# Engineering a nanobody against an SH3 domain-containing protein

The target is an SH3 domain-containing protein from Alphaproteobacteria: MRKFMIALLGASVLAGAAEAYDGEQFVVCKLNPLGDNFLALRSCGSTSCDVIRKLGPDTFVITMEPYATNGWREVIVQQSSQDWSYAGVKGWVYGKYICHVDLSE

The starting binder is a 120-residue nanobody (VHH): QVQLQESGGGLVQPGGSLRLSCTASESILSMIVLGWYRQISGKERELVARIKVRRNIKDYSDSVKGRFTITRDNTKNTVYLQMNSLKRGDTAVYYCNAIYRDGRVFVPIWGQGTQVTVSS

In silico complex, binder last:
């Protein structure tokens, strides 16, 4: 009689209660209108990474994670404040220059 | 992998009502957004109603506010669109939509659509 005993992994604990981060709406803010007046959207979270797009003031974005990494946040660009398609260009911005949009009002 | 199936479309007179249903092959609690879009012949697909699942925030296009209501039944993995006071201009193919997150990607899922025709 052959018995196949597959060792269980200790990873049977499911993280099914962990909810995916939906993203939160932010808007480009705190730019100097007399300076460059744009926020660089970059290919990674560093000033050495390529600039993919220049974001003007009042550009809306959705954050990919609830926190910054070394001051950088991954975002999806929205075409308008009502664009919840999640289909926009994705990239990294310096988090100081995005402000949370308060949806409670 | 996730599949959406719409039902409840049909022919109705102006002023009438219809209820559309959309059943997901997986839990709708795992989705970020559930919604209804429509495509009026010759036009771009447009948002009708949406639920952001985590906070249960509902949005409606201006053209349907006060007439349409989006709801859901989490135990049946079903989202509904109650359409009241239907107008000829509501004639369209109605699509169910869900968005879920797979790692670093947001994935849209679409149903095949159900025709709603408002005609006398």
């Amino acid at each position: 009689m052959r018995k196949f005993m597959i060792a269980l992994l200790g990873a049977s604990v499911l993280a099914g209660a962990a909810e995916a981060y939906d993203g939160e709406q932010f808007v480009v803010c705190k730019l100097n209108p007399l300076g460059d007046n744009f926020l660089a959207l970059r290919s990674c979270g560093s000033t050495s990474c390529d600039v993919i797009r220049k974001l003007g003031p009042d550009t809306f974005v959705i954050t990919m994670e609830p926190y910054a990494t070394n001051g950088w946040r991954e975002v999806i660009v929205q075409q308008s404040s009502q664009d919840w398609s999640y289909a926009g260009v994705k990239g990294w911005v310096y988090g100081k220059y995005i402000c949370h949009v308060d949806l409670s009002e | 992998q996730v599949q959406l199936q719409e039902s409840g479309g049909g022919l109705v007179q102006p002023g009438g009502s219809l209820r559309l249903s959309c059943t997901a092959s997986e839990s709708i609690l795992s989705m970020i957004v559930l919604g209804w879009y429509r495509q009026i012949s010759g036009k771009e697909r447009e948002l009708v109603a949406r639920i952001k699942v985590r906070r249960n925030i509902k949005d409606y296009s201006d053209s349907v506010k006060g007439r349409f209501t989006i709801t859901r039944d989490n135990t049946k993995n079903t989202v509904y669109l109650q359409m009241n006071s239907l107008k000829r201009g509501d004639t369209a193919v109605y699509y169910c939509n869900a968005i879920y997150r797979d790692g670093r990607v947001f994935v849209p899922i679409w149903g095949q659509g159900t025709q709603v025709t408002v005609s006398s």

The site consists mostly of loops. It presents acidic target residues (E19, D22, E24, E65 and E74) alongside nonpolar and aromatic ones (M64, I76, W84 and Y86). Residues are numbered sequentially along each chain, without an antibody numbering scheme.

All structures and binding effects here come from computed models of the complex, and none is measured. Each candidate is made from the current lead, the best design so far, and compared with it.

## 1. I99Y

Binder I99, in CDR3, rests against target S85 and Y86. Replacing it with tyrosine is predicted to destabilize binding. The candidate cannot be placed reliably on the target, so its contacts are unknown, although the larger ring may not fit this space. The starting design remains the lead.

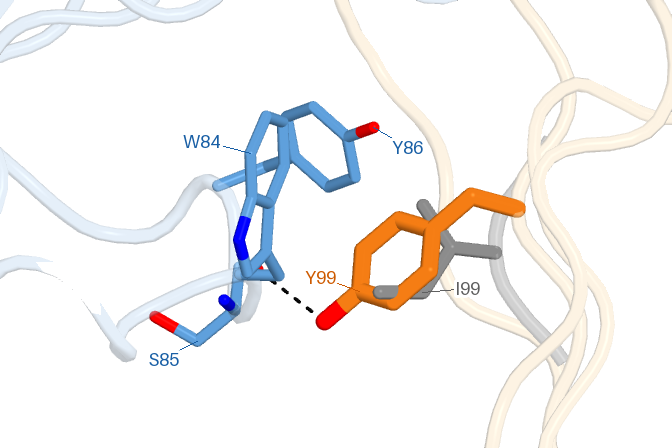
I99Y is shown with the old side chain in gray, the new one in orange, and target W84, S85 and Y86 in blue. Only one of the repeated predictions is pictured each time, with dashes for its possible hydrogen bonds; the text follows the consensus of the predictions, so the two can differ.

## 2. R55Y

In CDR2, binder R55 forms a salt bridge with target E24. Following R55Y, the nanobody is expected to bind about as tightly as the current lead. Tyrosine finds no lasting partner, and the contact of binder I99 with target S85 disappears, as does the backbone hydrogen bond from binder R104 to target K90. The salt bridge appears dispensable, but the replacement is not kept.

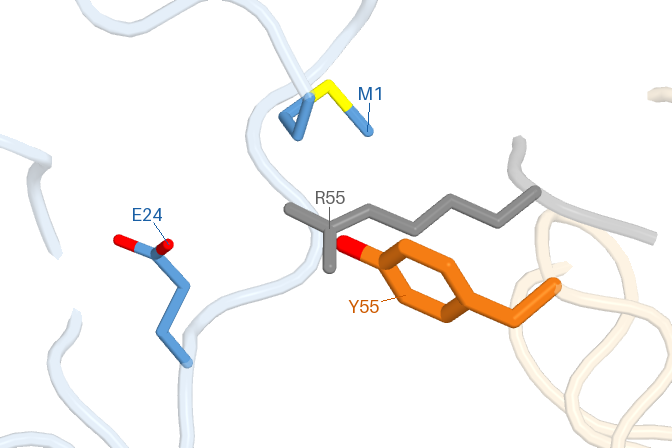
R55Y is shown with target M1 and E24.

## 3. V107Y

Binder V107 lies in CDR3 and has no persistent contact with the target. V107Y gives a better predicted binder. Tyrosine makes no persistent contact either, so the contacts do not explain the gain, though an effect on loop shape is possible. This candidate becomes the current lead.

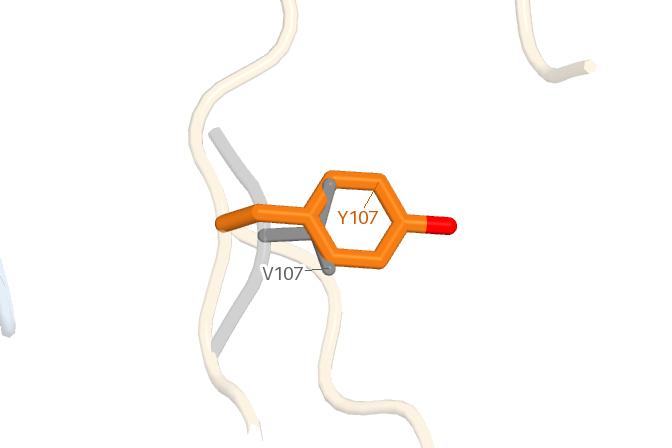
V107Y is shown with no target residue near enough to be drawn.

## 4. I32A

Binder I32, in CDR1, lies against target D22 and Y86. Predicted affinity after I32A stands far below that of the current lead. No dependable model of the complex emerges. Shortening isoleucine to a methyl group probably removes packing that helps seat the nanobody, and I32 stays.

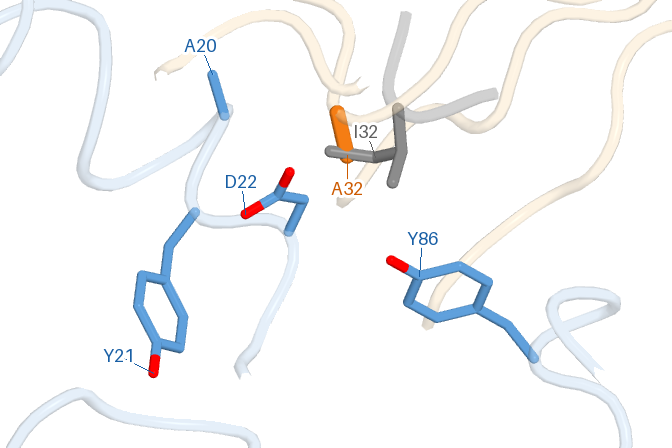
I32A is shown with target A20, Y21, D22 and Y86.

## 5. I57P

In the current lead, I57 of CDR2 touches target E105. Bearing I57P, the binder is predicted to bind much less strongly. Its position on the target becomes uncertain. Proline restricts the backbone and lacks an amide hydrogen, so it may distort CDR2 as well as change a contact. The replacement is discarded.

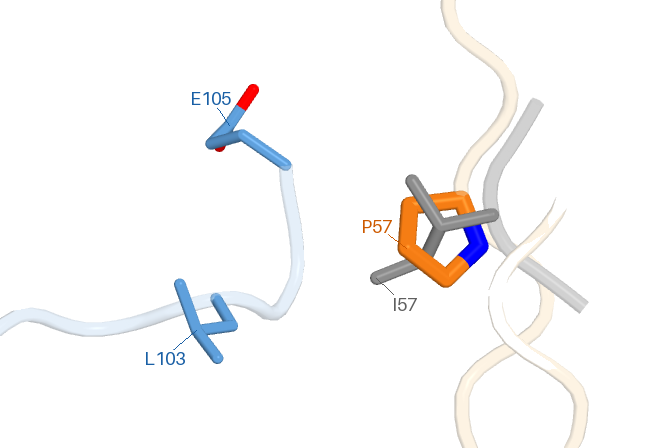
I57P is shown with target L103 and E105.

## 6. R50I

Binder R50, in CDR2, lies against target W84 and hydrogen bonds to the backbone of target Q82. If R50I is introduced, modelled binding improves. Isoleucine keeps the W84 contact, while the backbone of binder framework residue Y60 now bonds to Q82. Binder R54 also gains a hydrogen bond to the backbone of target A20. A compact nonpolar side chain may suit the tryptophan surface better than a long charged one. The lead now carries R50I/V107Y.

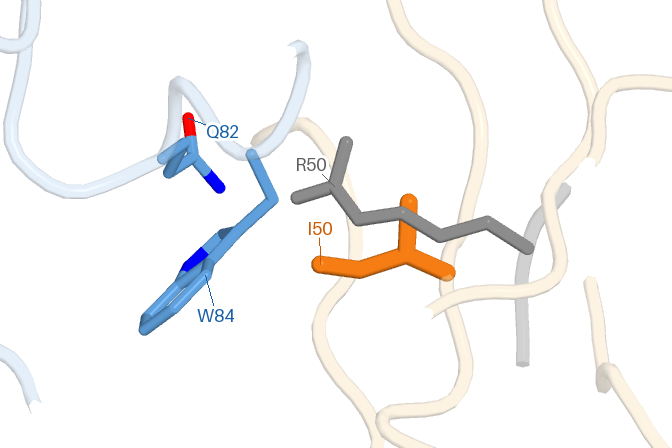
R50I is shown with target Q82 and W84.

## 7. F106I

Binder F106, in CDR3, sits on a hydrophobic patch formed by target M64, I76 and Y86. The computed effect of F106I is to destabilize binding. Isoleucine reaches M64 and Y86 but not I76, and binder R101 loses its salt bridge to target E65. The shorter, branched side chain seems unable to span the patch, so F106 is retained.

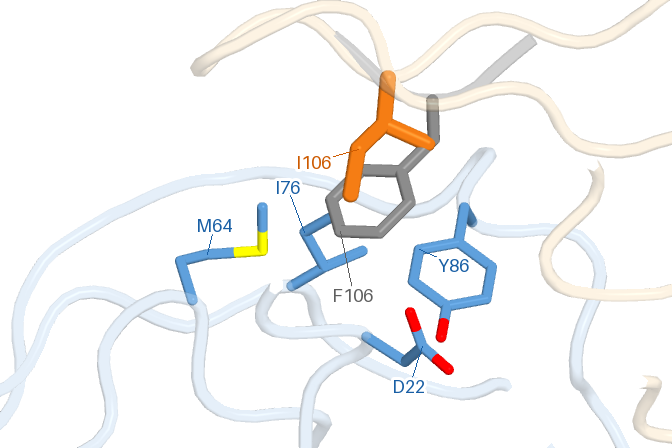
F106I is shown with target D22, M64, I76 and Y86.

## 8. F106L

Leucine now replaces the same binder ring that contacts target M64, I76 and Y86. Following F106L, the nanobody is expected to bind far less tightly. The modelled arrangement is too uncertain to assign contacts. Since leucine is also nonpolar, hydrophobicity alone appears insufficient here. The lead is unchanged.

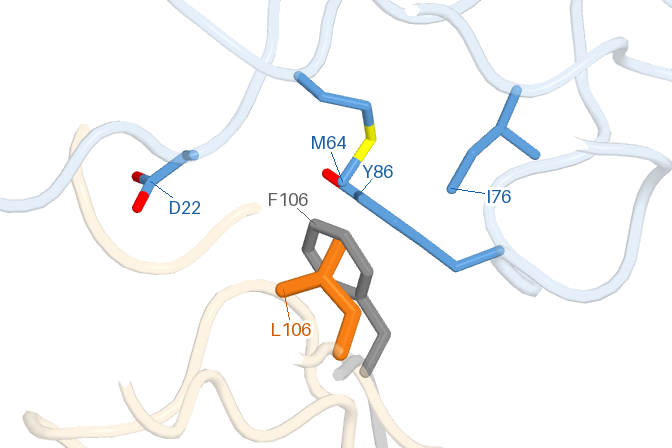
F106L is shown with target D22, M64, I76 and Y86.

## 9. R54K

Binder R54, in CDR2, forms a salt bridge with target D22 and a hydrogen bond to the backbone of target A20. R54K yields a better binder in the prediction.

Lysine simply rests against D22, but the nanobody shifts on the target. Binder V33 now meets target Y86, binder K52 bonds to the backbone of target G23, and binder R55 takes over the salt bridge to D22. The benefit probably comes from this wider rearrangement. The lead becomes R50I/R54K/V107Y.

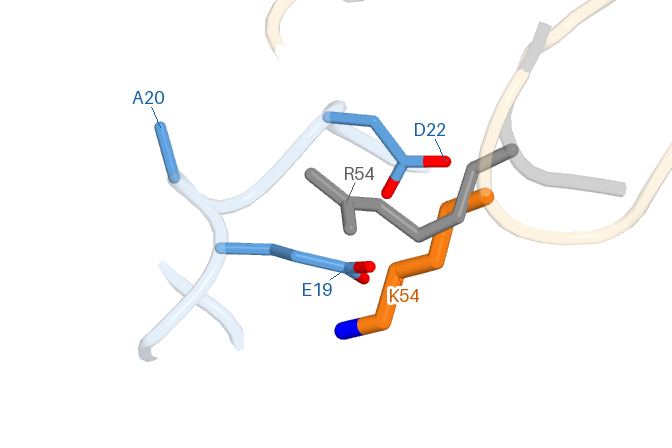
R54K is shown with target E19, A20 and D22.

## 10. R101Y

Binder R101, in CDR3, touches target A20, hydrogen bonds to the backbones of target Y21 and M64, and forms a salt bridge with target E65. Computed affinity after R101Y falls far below that of the current lead. Tyrosine holds none of these contacts, and binder R104 loses its salt bridge to target E74. New contacts from binder L47 and I99 apparently cannot make up for the lost polar network. R101 stays.

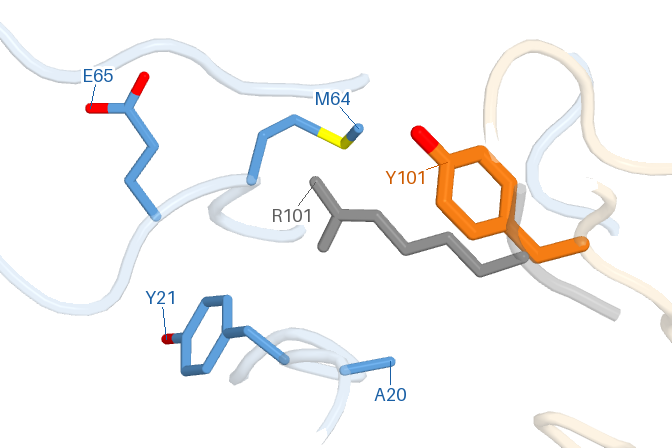
R101Y is shown with target A20, Y21, M64 and E65.

## 11. K52T

Binder K52, in CDR2, bonds to the backbone of target G23 and lies against target W84. With K52T, the nanobody is predicted to bind less strongly. Threonine only grazes target D22 and W84, although the backbones of binder K54 and R55 gain hydrogen bonds to D22. Lysine's length probably lets it pack and hydrogen bond at once, and it is retained.

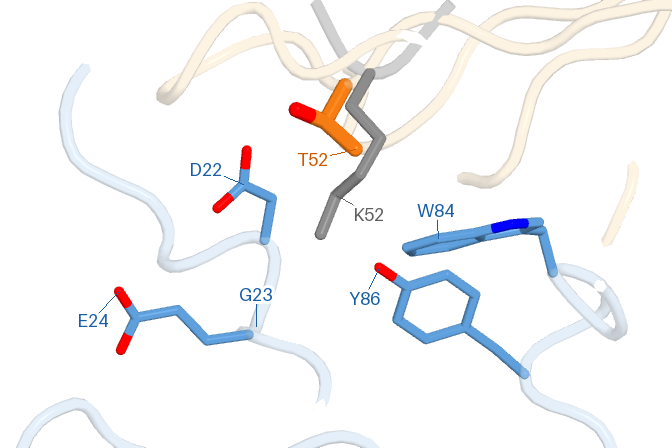
K52T is shown with target D22, G23, E24, W84 and Y86.

## 12. F106N

This candidate puts a small amide in place of the binder ring that meets target M64, I76 and Y86. If F106N is introduced, modelled binding weakens greatly. Asparagine keeps only the Y86 contact and is likely both too small and too polar for the patch. The lead keeps F106.

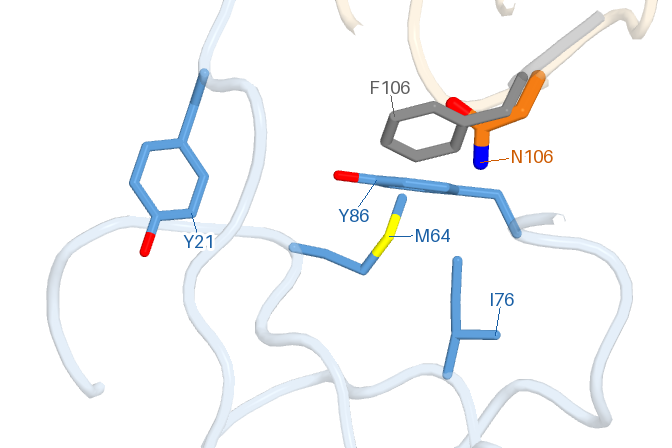
F106N is shown with target Y21, M64, I76 and Y86.

## 13. R101K

Lysine preserves the charge of binder R101, which engages target A20, Y21, M64 and E65. R101K is predicted to be strongly destabilizing for binding. Of those contacts, only the hydrogen bond to the Y21 backbone survives, while E65 pairs with binder R104 instead. Charge alone seems insufficient, probably because arginine's flat guanidinium group can bridge more widely spaced partners. The candidate is set aside.

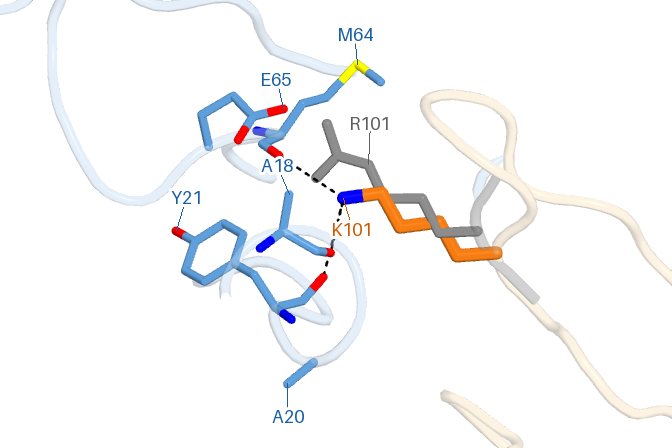
R101K is shown with target A18, A20, Y21, M64 and E65.

## 14. R55N

In the current lead, binder R55 forms a salt bridge with target D22 and touches target E24. Following R55N, binding is expected to be about as tight as before. Asparagine makes no lasting contact, but binder K52 gains a salt bridge to D22, which may compensate. As with R55Y, the position appears tolerant. The lead does not change.

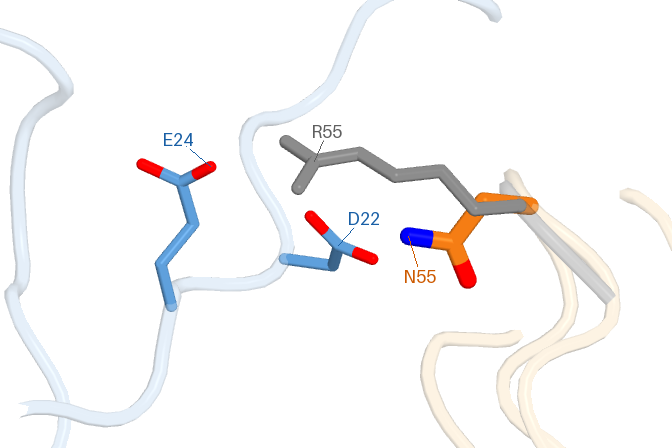
R55N is shown with target D22 and E24.

## 15. F106M

Flexible, nonpolar methionine replaces binder F106 at its contact with target M64, I76 and Y86. F106M makes a much worse predicted binder. Methionine touches M64 and Y86 but misses I76. Together, the replacements here suggest a need for a broad, rigid ring, although the contacts do not explain why methionine costs more than isoleucine. F106 stays.

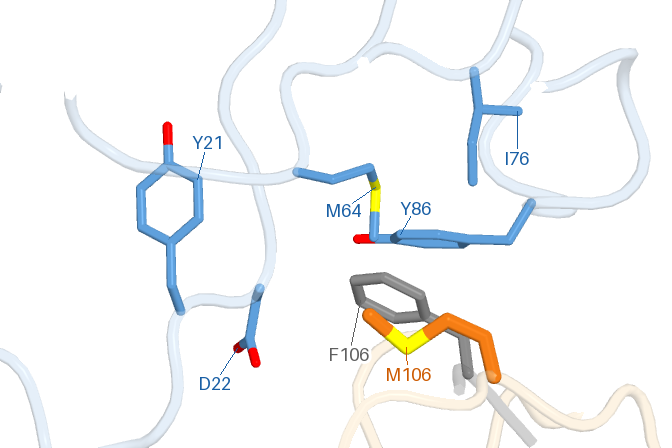
F106M is shown with target Y21, D22, M64, I76 and Y86.

## 16. I57L

Binder I57 now rests against target L103. Predicted affinity after I57L stands about level with that of the current lead. Leucine keeps this contact, and binder K52 gains one with target D22. Unlike proline, leucine probably preserves both the backbone shape and the nonpolar surface. The replacement is not carried forward.

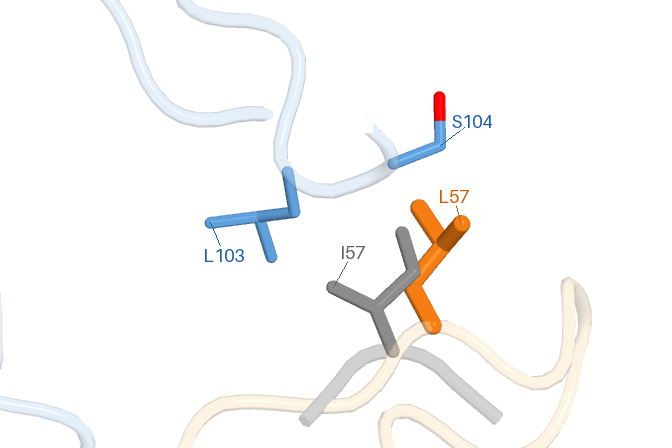
I57L is shown with target L103 and S104.

## 17. R104Y

Binder R104, in CDR3, forms a salt bridge with target E74 and a backbone hydrogen bond to target K90, whose positive charge lies close to its own. Bearing R104Y, the nanobody is predicted to bind far less strongly. Tyrosine loses both bonds and settles against target E65. Those bonds seem to outweigh any relief from charge repulsion, so R104 is retained.

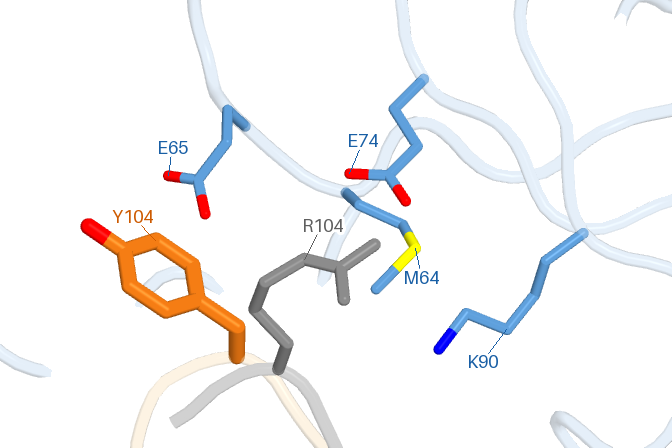
R104Y is shown with target M64, E65, E74 and K90.

## 18. R101H

Histidine replaces binder R101, the partner of target A20, Y21, M64 and E65. If R101H is introduced, computed binding weakens sharply. Histidine makes no sustained contact, and binder R104 loses its bonds to target E74 and K90. The shorter, mostly neutral side chain probably lacks both the reach and the charge required. The lead is unchanged.

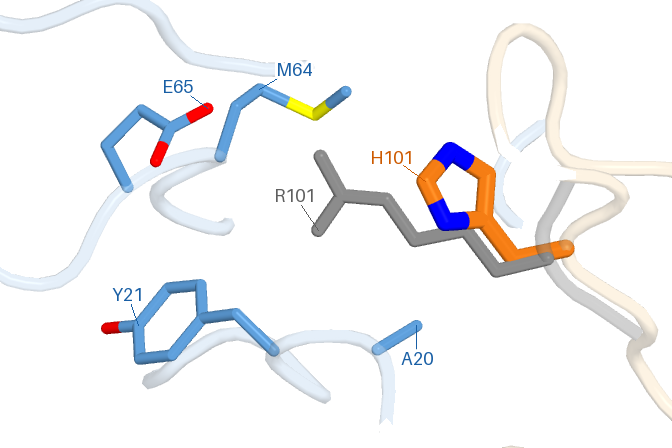
R101H is shown with target A20, Y21, M64 and E65.

## The final design and what the target favors

The best design carries R50I/R54K/V107Y. Its interface is modelled with confidence, and its predicted binding is far better than that of the starting nanobody.

Its sequence is: QVQLQESGGGLVQPGGSLRLSCTASESILSMIVLGWYRQISGKERELVAIIKVKRNIKDYSDSVKGRFTITRDNTKNTVYLQMNSLKRGDTAVYYCNAIYRDGRVFYPIWGQGTQVTVSS

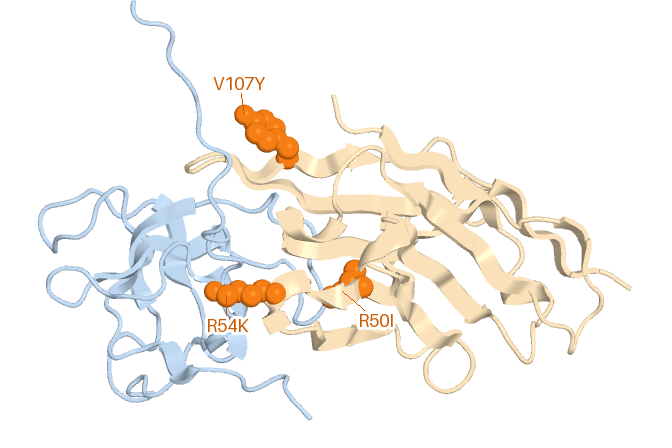
The final complex is shown with the target in pale blue, the binder in pale orange, and side chains that differ from the start as orange spheres.

The predictions favor an interface anchored by CDR3. Binder R101 links the target backbone to target E65, binder R104 pairs with target E74, and binder F106 covers target M64, I76 and Y86. Isoleucines at binder positions 32 and 99 add nonpolar contact around target Y86. Tyrosine is preferred to valine at binder position 107, for reasons the contacts leave open.

In CDR2, the models favor isoleucine at 50 and lysine at 52 against target W84, with lysine at 54 beside target D22. Binder position 55 tolerates tyrosine or asparagine, and position 57 accepts leucine as well as isoleucine.

The predictions argue against proline at binder position 57, short side chains at 32 or 52, and tyrosine at 99 or 104. They also disfavor every tested substitute for R101 and F106, including those that preserve charge or hydrophobicity. At these positions, the target appears to need the shape of the side chain as much as its chemistry.